The surface this nanobody covered on the polymerase beta nucleotidyltransferase domain-containing protein from Kingella negevensis was a mixed one. It took in short stretches of strand, the helices beside them and several loops, with acidic side chains lying among aromatic and aliphatic ones. Every structure and outcome here is a computed prediction, and none has been tested at the bench.

The target sequence: MIDLTETHYHIVQAILSRYLPPHYRAWAFGSRVKGTTRQYSDLNLAIISKTPLDLTTLTLLENAFSDSDLPFIVDIVDWASCDRVFQQIIQQNYQEIPF

The starting nanobody: EVQLVESGGGLVQPGGSLRLSCAASGRTFEIRSMAWFRQAPGQEREFVAGIKVLDGRTLYADSVRGRFTNSRDNSKNTLYLQMNSLRAEDTAVYYCAAAKYSLSGSLMQEYAFHYWGQGTLVTVSS

Residues are numbered sequentially along each chain, without an antibody numbering scheme. In the starting model, the binder's CDR1 set F29 against the target's L55 and paired R32 with the target's E62. From CDR2, L54 also leaned on E62, K52 formed salt bridges with the target's D42 and D75, and R57 formed another with D42.

CDR3 supplied the rest. Its Y101, L103, L107, Y111 and A112 gathered around the target's F86, while S102, S104 and H114 hydrogen-bonded to the target's D75, N44 and S81 backbone, respectively. All mutations were in the binder, and each mutant was built on and compared with the current lead, initially this starting design.

Y101W, in CDR3, weakened predicted binding. The tyrosine had rested against the target's V77, C82 and F86, and the tryptophan kept all three while also reaching D78 and S81. Touching more of the target evidently was not enough. The bulkier double ring may have fitted less comfortably, although the contacts did not show why. The starting design remained the current lead.

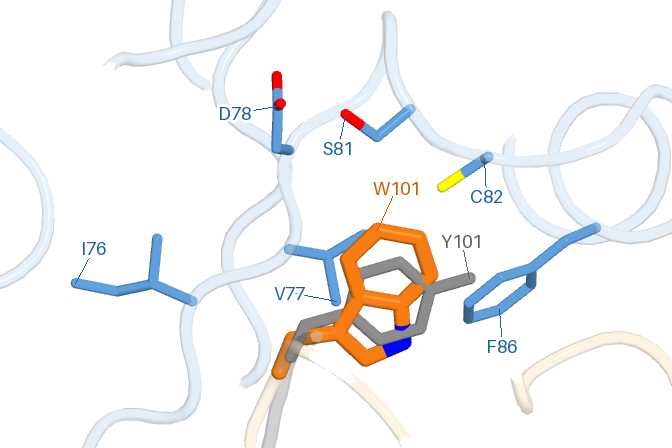
Y101W beside the target's V77, D78, S81, C82 and F86, with the old side chain in gray, the new one in orange and target residues in blue. In every panel, a dashed line is a polar contact in that particular model; the text counts only contacts that most of the models share.

With L107F, further along CDR3, predicted binding was stronger. Leucine had touched the target's F29 and F86; phenylalanine held on to both and extended to G30 and N44. A flat ring probably suited this spot because it could meet two aromatic neighbours and also lie close to a glycine, where the target's backbone has no side chain to cover it. This mutant became the current lead.

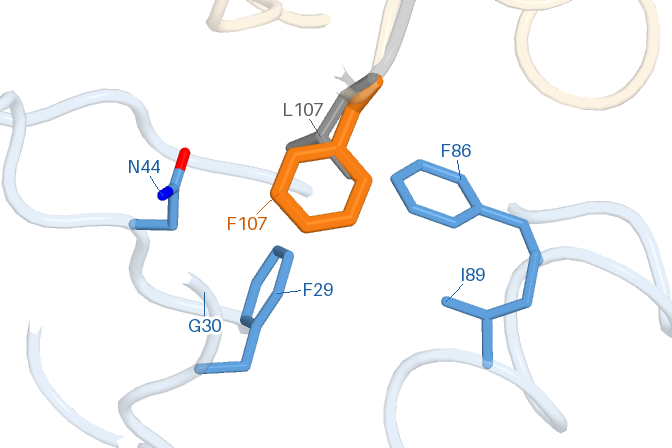
L107F among the target's F29, G30, N44 and F86.

S104K made predicted binding much weaker. This CDR3 serine had sat against the target's D42 and hydrogen-bonded to N44, whereas the lysine mutant could not be placed reliably on the target. A positive charge near an aspartate looks attractive on paper, but the long side chain probably lacked room, and it removed the hydroxyl as well. The serine stayed.

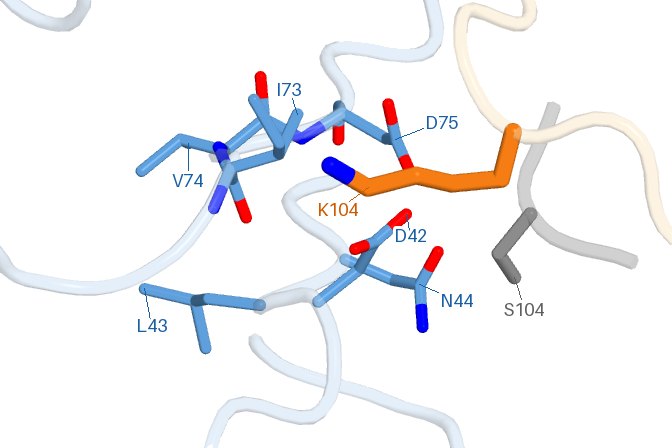
S104K laid onto the earlier design's pose, near the target's D42, N44 and D75.

Predicted binding also fell sharply with S102R. The serine, again in CDR3, had been tucked against the target's D75 and hydrogen-bonded to it. With arginine there, no dependable binding arrangement emerged, so there were no new contacts to interpret. My inference is that a residue already so close to its partner had no space for a long side chain, however complementary its charge.

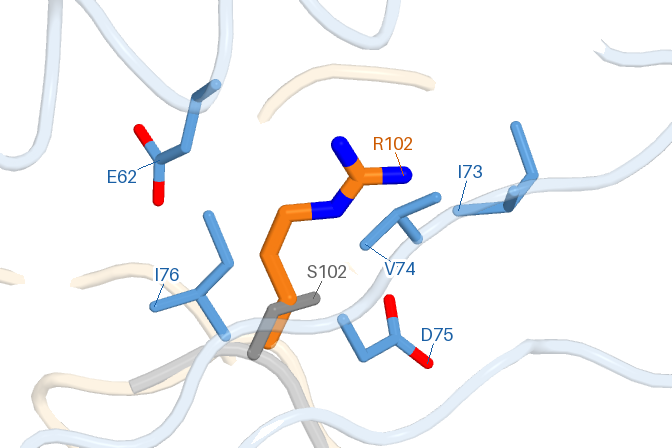
S102R near the target's E62, I73 and D75.

In CDR2, K52N left predicted binding far weaker. The lysine had bridged two target carboxylates, D42 and D75, and the asparagine mutant had no convincing docked structure. Asparagine is shorter and neutral, so it presumably could neither span the gap nor offset the two negative charges. The current lead still carried L107F alone.

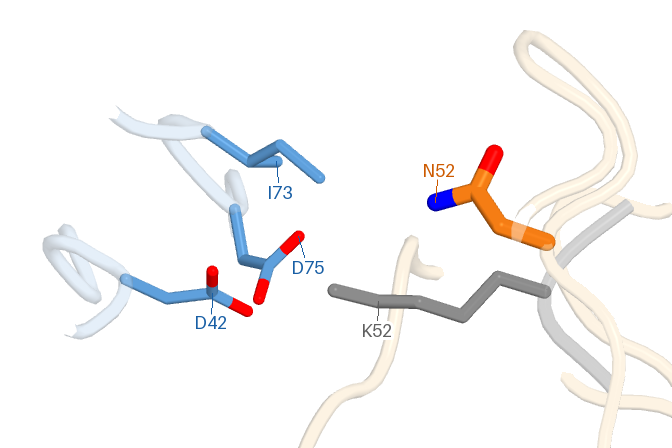
K52N with the target's D42, I73 and D75.

Y101F strengthened predicted binding. Without the hydroxyl, the ring still lay against the target's V77, C82 and F86 and now met D78 and S81 too. Tryptophan had reached those same residues and fared worse, so the added neighbours could not be the whole explanation. More likely, the site preferred a compact, nonpolar ring, and the tyrosine hydroxyl, which had no hydrogen bond to the target, was a burden. The current lead now carried Y101F+L107F.

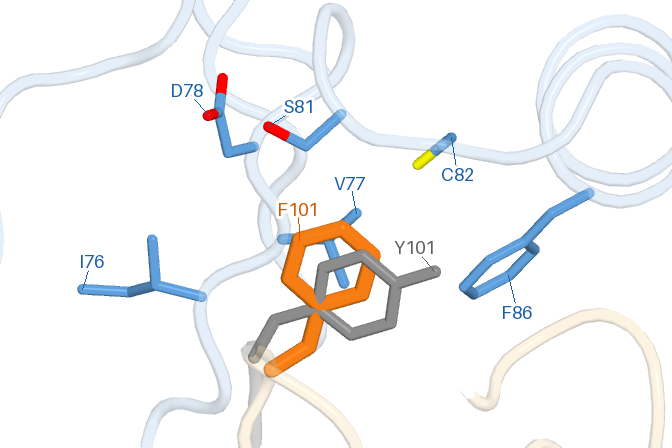
Y101F against the target's V77, D78, S81, C82 and F86.

Adding a hydroxyl with F107Y left predicted binding essentially unchanged. The tyrosine touched the target's F29, G30, N44 and F86, just as the phenylalanine had, and formed no new hydrogen bond. Unlike position 101, this site seemed indifferent to a polar tip on the ring. The current lead kept F107.

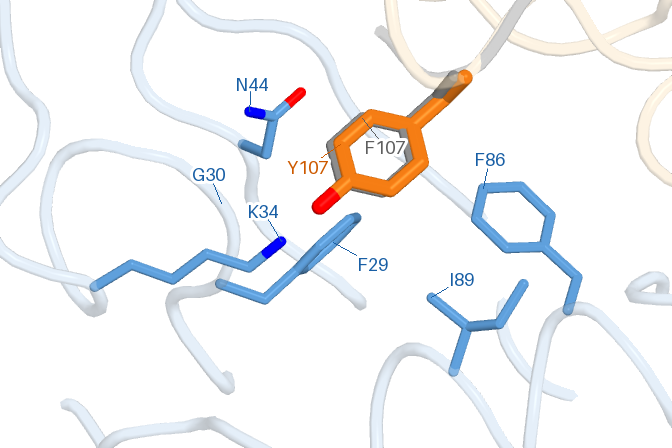
F107Y surrounded by the target's F29, G30, K34, N44 and F86.

F29Y, in the binder's CDR1, made no real difference to predicted binding. Either ring leaned on the target's L55 and nothing else. The ring presumably provided the hydrophobic contact while the hydroxyl found no use, and the mutation was not carried forward.

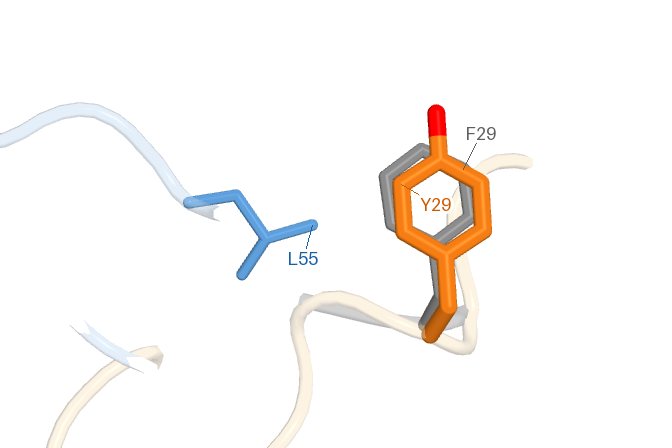
The binder's F29Y next to the target's L55.

Back in CDR3, S102I gave much weaker predicted binding. Isoleucine still touched the target's D75 and also reached E62, but the hydrogen bond to D75 was gone. Elsewhere, the binder's R32 gained a hydrogen bond to the target's T59, which did not make up the loss. Pressing a hydrocarbon against two acidic residues probably cost them hydration while offering no polar partner in return.

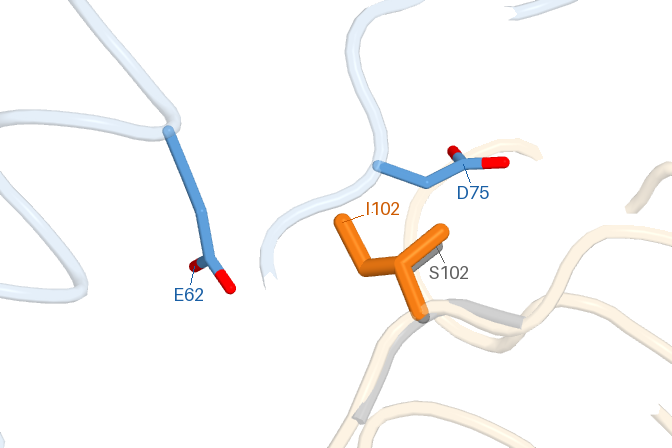
S102I with the target's E62 and D75.

For the smaller substitution S102V, predicted binding was weaker. Valine stayed against the target's D75 but could not hydrogen-bond to it, and the binder's S104 lost its contact with the target's D42. Even a modest branched side chain may therefore have nudged the loop out of place. The penalty was milder than with isoleucine, consistent with size mattering here.

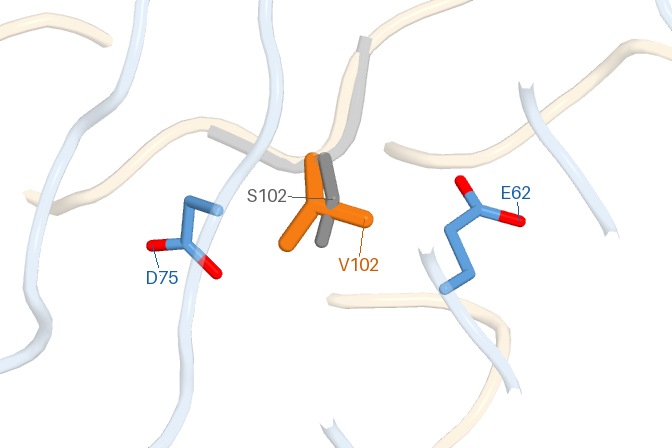
S102V alongside the target's E62 and D75.

S102N, a polar replacement, weakened predicted binding as well. Asparagine preserved a hydrogen bond to the target's D75 but no longer nestled against it as serine had. Taken together, the four substitutions suggested that this position needed both a hydrogen-bond donor and a very small side chain. S102 remained in the current lead.

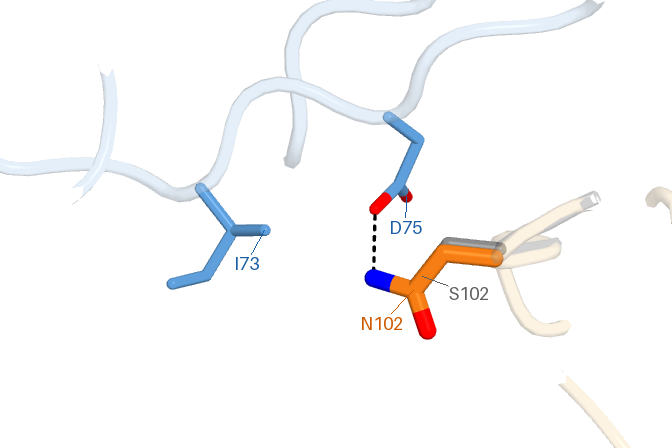
S102N close to the target's I73 and D75.

F107I brought a large drop in predicted binding. Isoleucine retained the target's F29 and F86 but gave up G30 and N44, returning to the contacts of the original leucine. Both aromatic residues tried here had covered the wider patch and neither aliphatic one had, which argued that the ring's shape and reach mattered beyond simple hydrophobicity. The phenylalanine was retained.

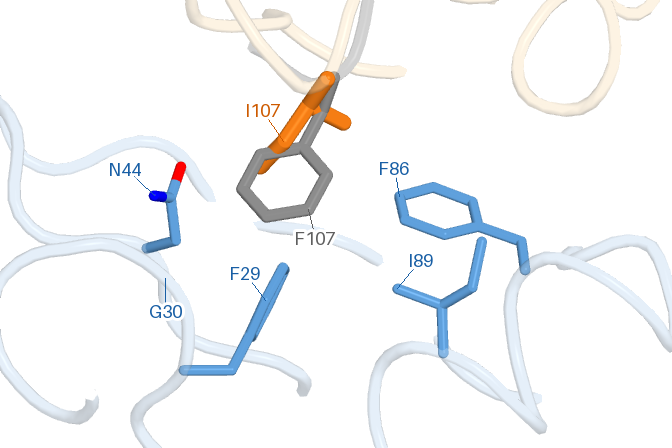
F107I facing the target's F29, G30, N44 and F86.

After D55M, in CDR2, predicted binding was about the same. The aspartate had only grazed the target's I73, whereas methionine settled against it, and the binder's R57 picked up a contact with I73 too. Methionine is a natural partner for isoleucine, but the contacts did not explain why the pairing brought no benefit. The current lead kept D55.

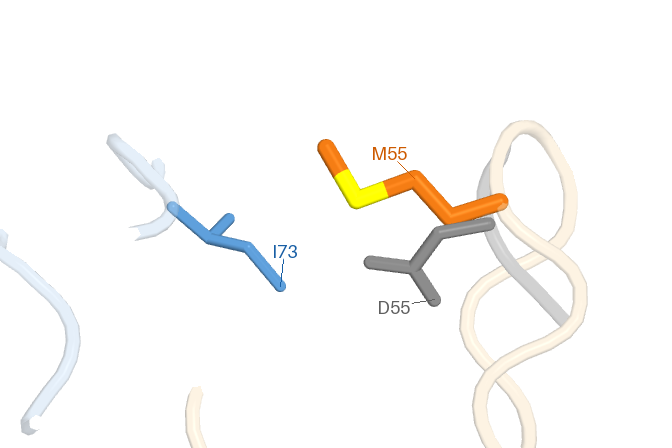
D55M beside the target's I73.

Removing a side chain with F101G made predicted binding far weaker. The phenylalanine had spanned the target's V77, D78, S81, C82 and F86, and without it the nanobody had no well-defined position on the target. Glycine probably left a hollow in the interface, and it may also have made CDR3 more flexible. The mutant was set aside.

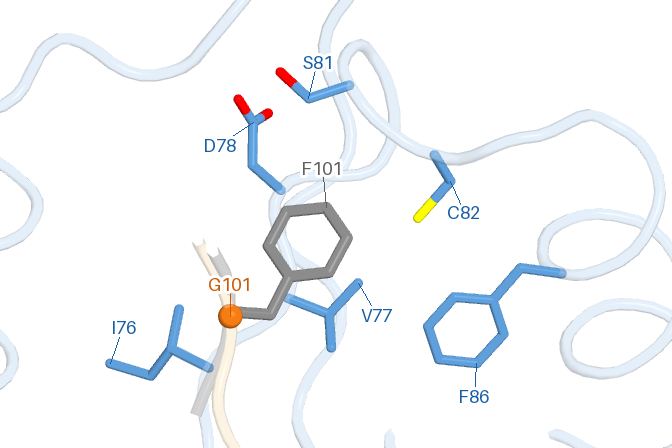
F101G placed on the earlier design's pose, with the target's V77, D78, S81, C82 and F86.

Predicted binding was greatly weakened by R32Y in CDR1. The arginine had both lain against the target's E62 and formed a salt bridge with it, while the tyrosine mutant yielded no trustworthy complex. A rigid, neutral ring cannot reproduce that charge pairing and may also have crowded the target's helix; this one substitution could not separate the two effects. R32 was kept.

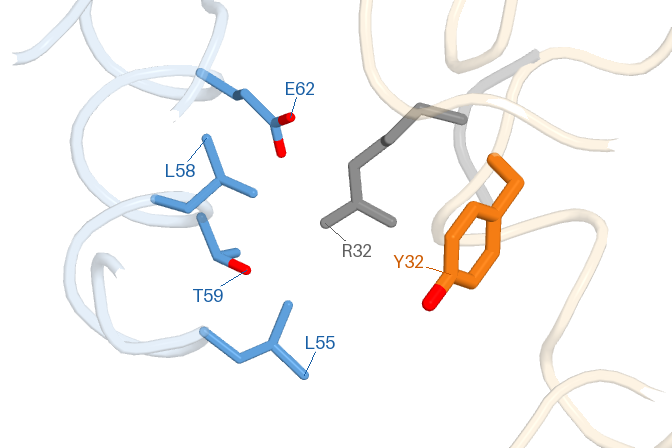
R32Y overlaid on the earlier design's pose, near the target's L55, L58, T59 and E62.

F101W, which put tryptophan at 101 with F107 now present, resulted in much weaker predicted binding. The larger ring kept the target's V77, D78 and S81 and reached L58, but it lost C82 and F86. The binder's H114 also lost its hydrogen bond to the S81 backbone. Tryptophan had now done poorly in two backgrounds, suggesting that it was too large to seat well here, and the current lead kept F101.

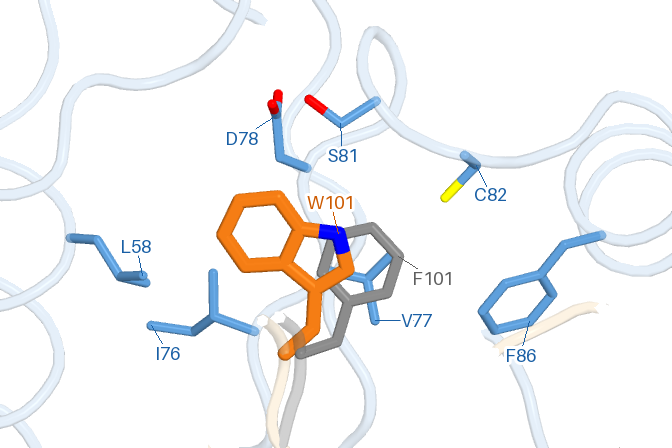
F101W among the target's L58, V77, D78, S81, C82 and F86.

R57N, in CDR2, had little effect on predicted binding. The arginine's salt bridge with the target's D42 disappeared, and asparagine made no consistent contact in its place. Set beside K52N, this showed how unequal two salt bridges to the same aspartate could be in the models. Perhaps K52, which also engaged D75, already supplied the charge that was needed. The mutation was not adopted.

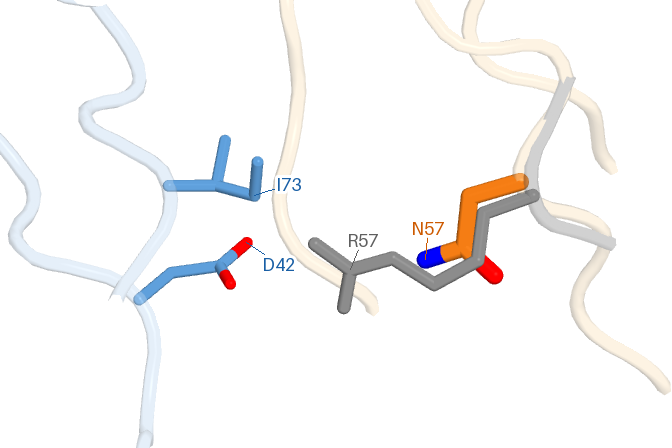
R57N in the vicinity of the target's D42 and I73.

The best design overall was Y101F+L107F. Its predicted binding was much stronger than that of the starting nanobody, and its interface was modelled with confidence. It retained the original salt bridges and hydrogen bonds, and its S104 also made a backbone hydrogen bond to the target's D75.

The final sequence: EVQLVESGGGLVQPGGSLRLSCAASGRTFEIRSMAWFRQAPGQEREFVAGIKVLDGRTLYADSVRGRFTNSRDNSKNTLYLQMNSLRAEDTAVYYCAAAKFSLSGSFMQEYAFHYWGQGTLVTVSS

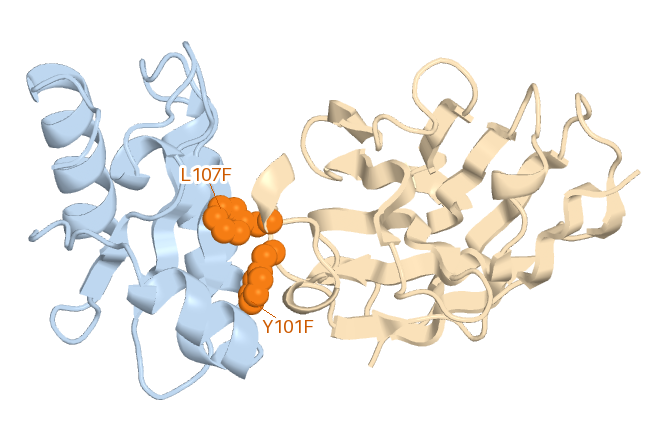
The final complex, with the target in pale blue, the binder in pale orange and the Y101F and L107F side chains as orange spheres.

For this target, the predictions favored two well-fitted CDR3 rings around the target's F86. At binder position 101 they preferred phenylalanine, over tyrosine's hydroxyl, tryptophan's bulk or the gap left by glycine. At 107 they favored phenylalanine or tyrosine, which reached the target's G30 and N44, over a branched aliphatic side chain. The binder's L103, Y111 and A112 completed this cluster but were never varied.

Against the target's acidic residues, the predictions favored long, positive side chains at two binder positions, K52 for D42 and D75 and R32 for E62, with small serines at 102 and 104 to hydrogen-bond to D75 and N44. Binder positions 29, 55 and 57 tolerated the one replacement tried at each. The changes to avoid, on these predictions, were neutralizing K52 or R32, overfilling or emptying position 101, and enlarging either serine, even with a charge that appeared to match the target.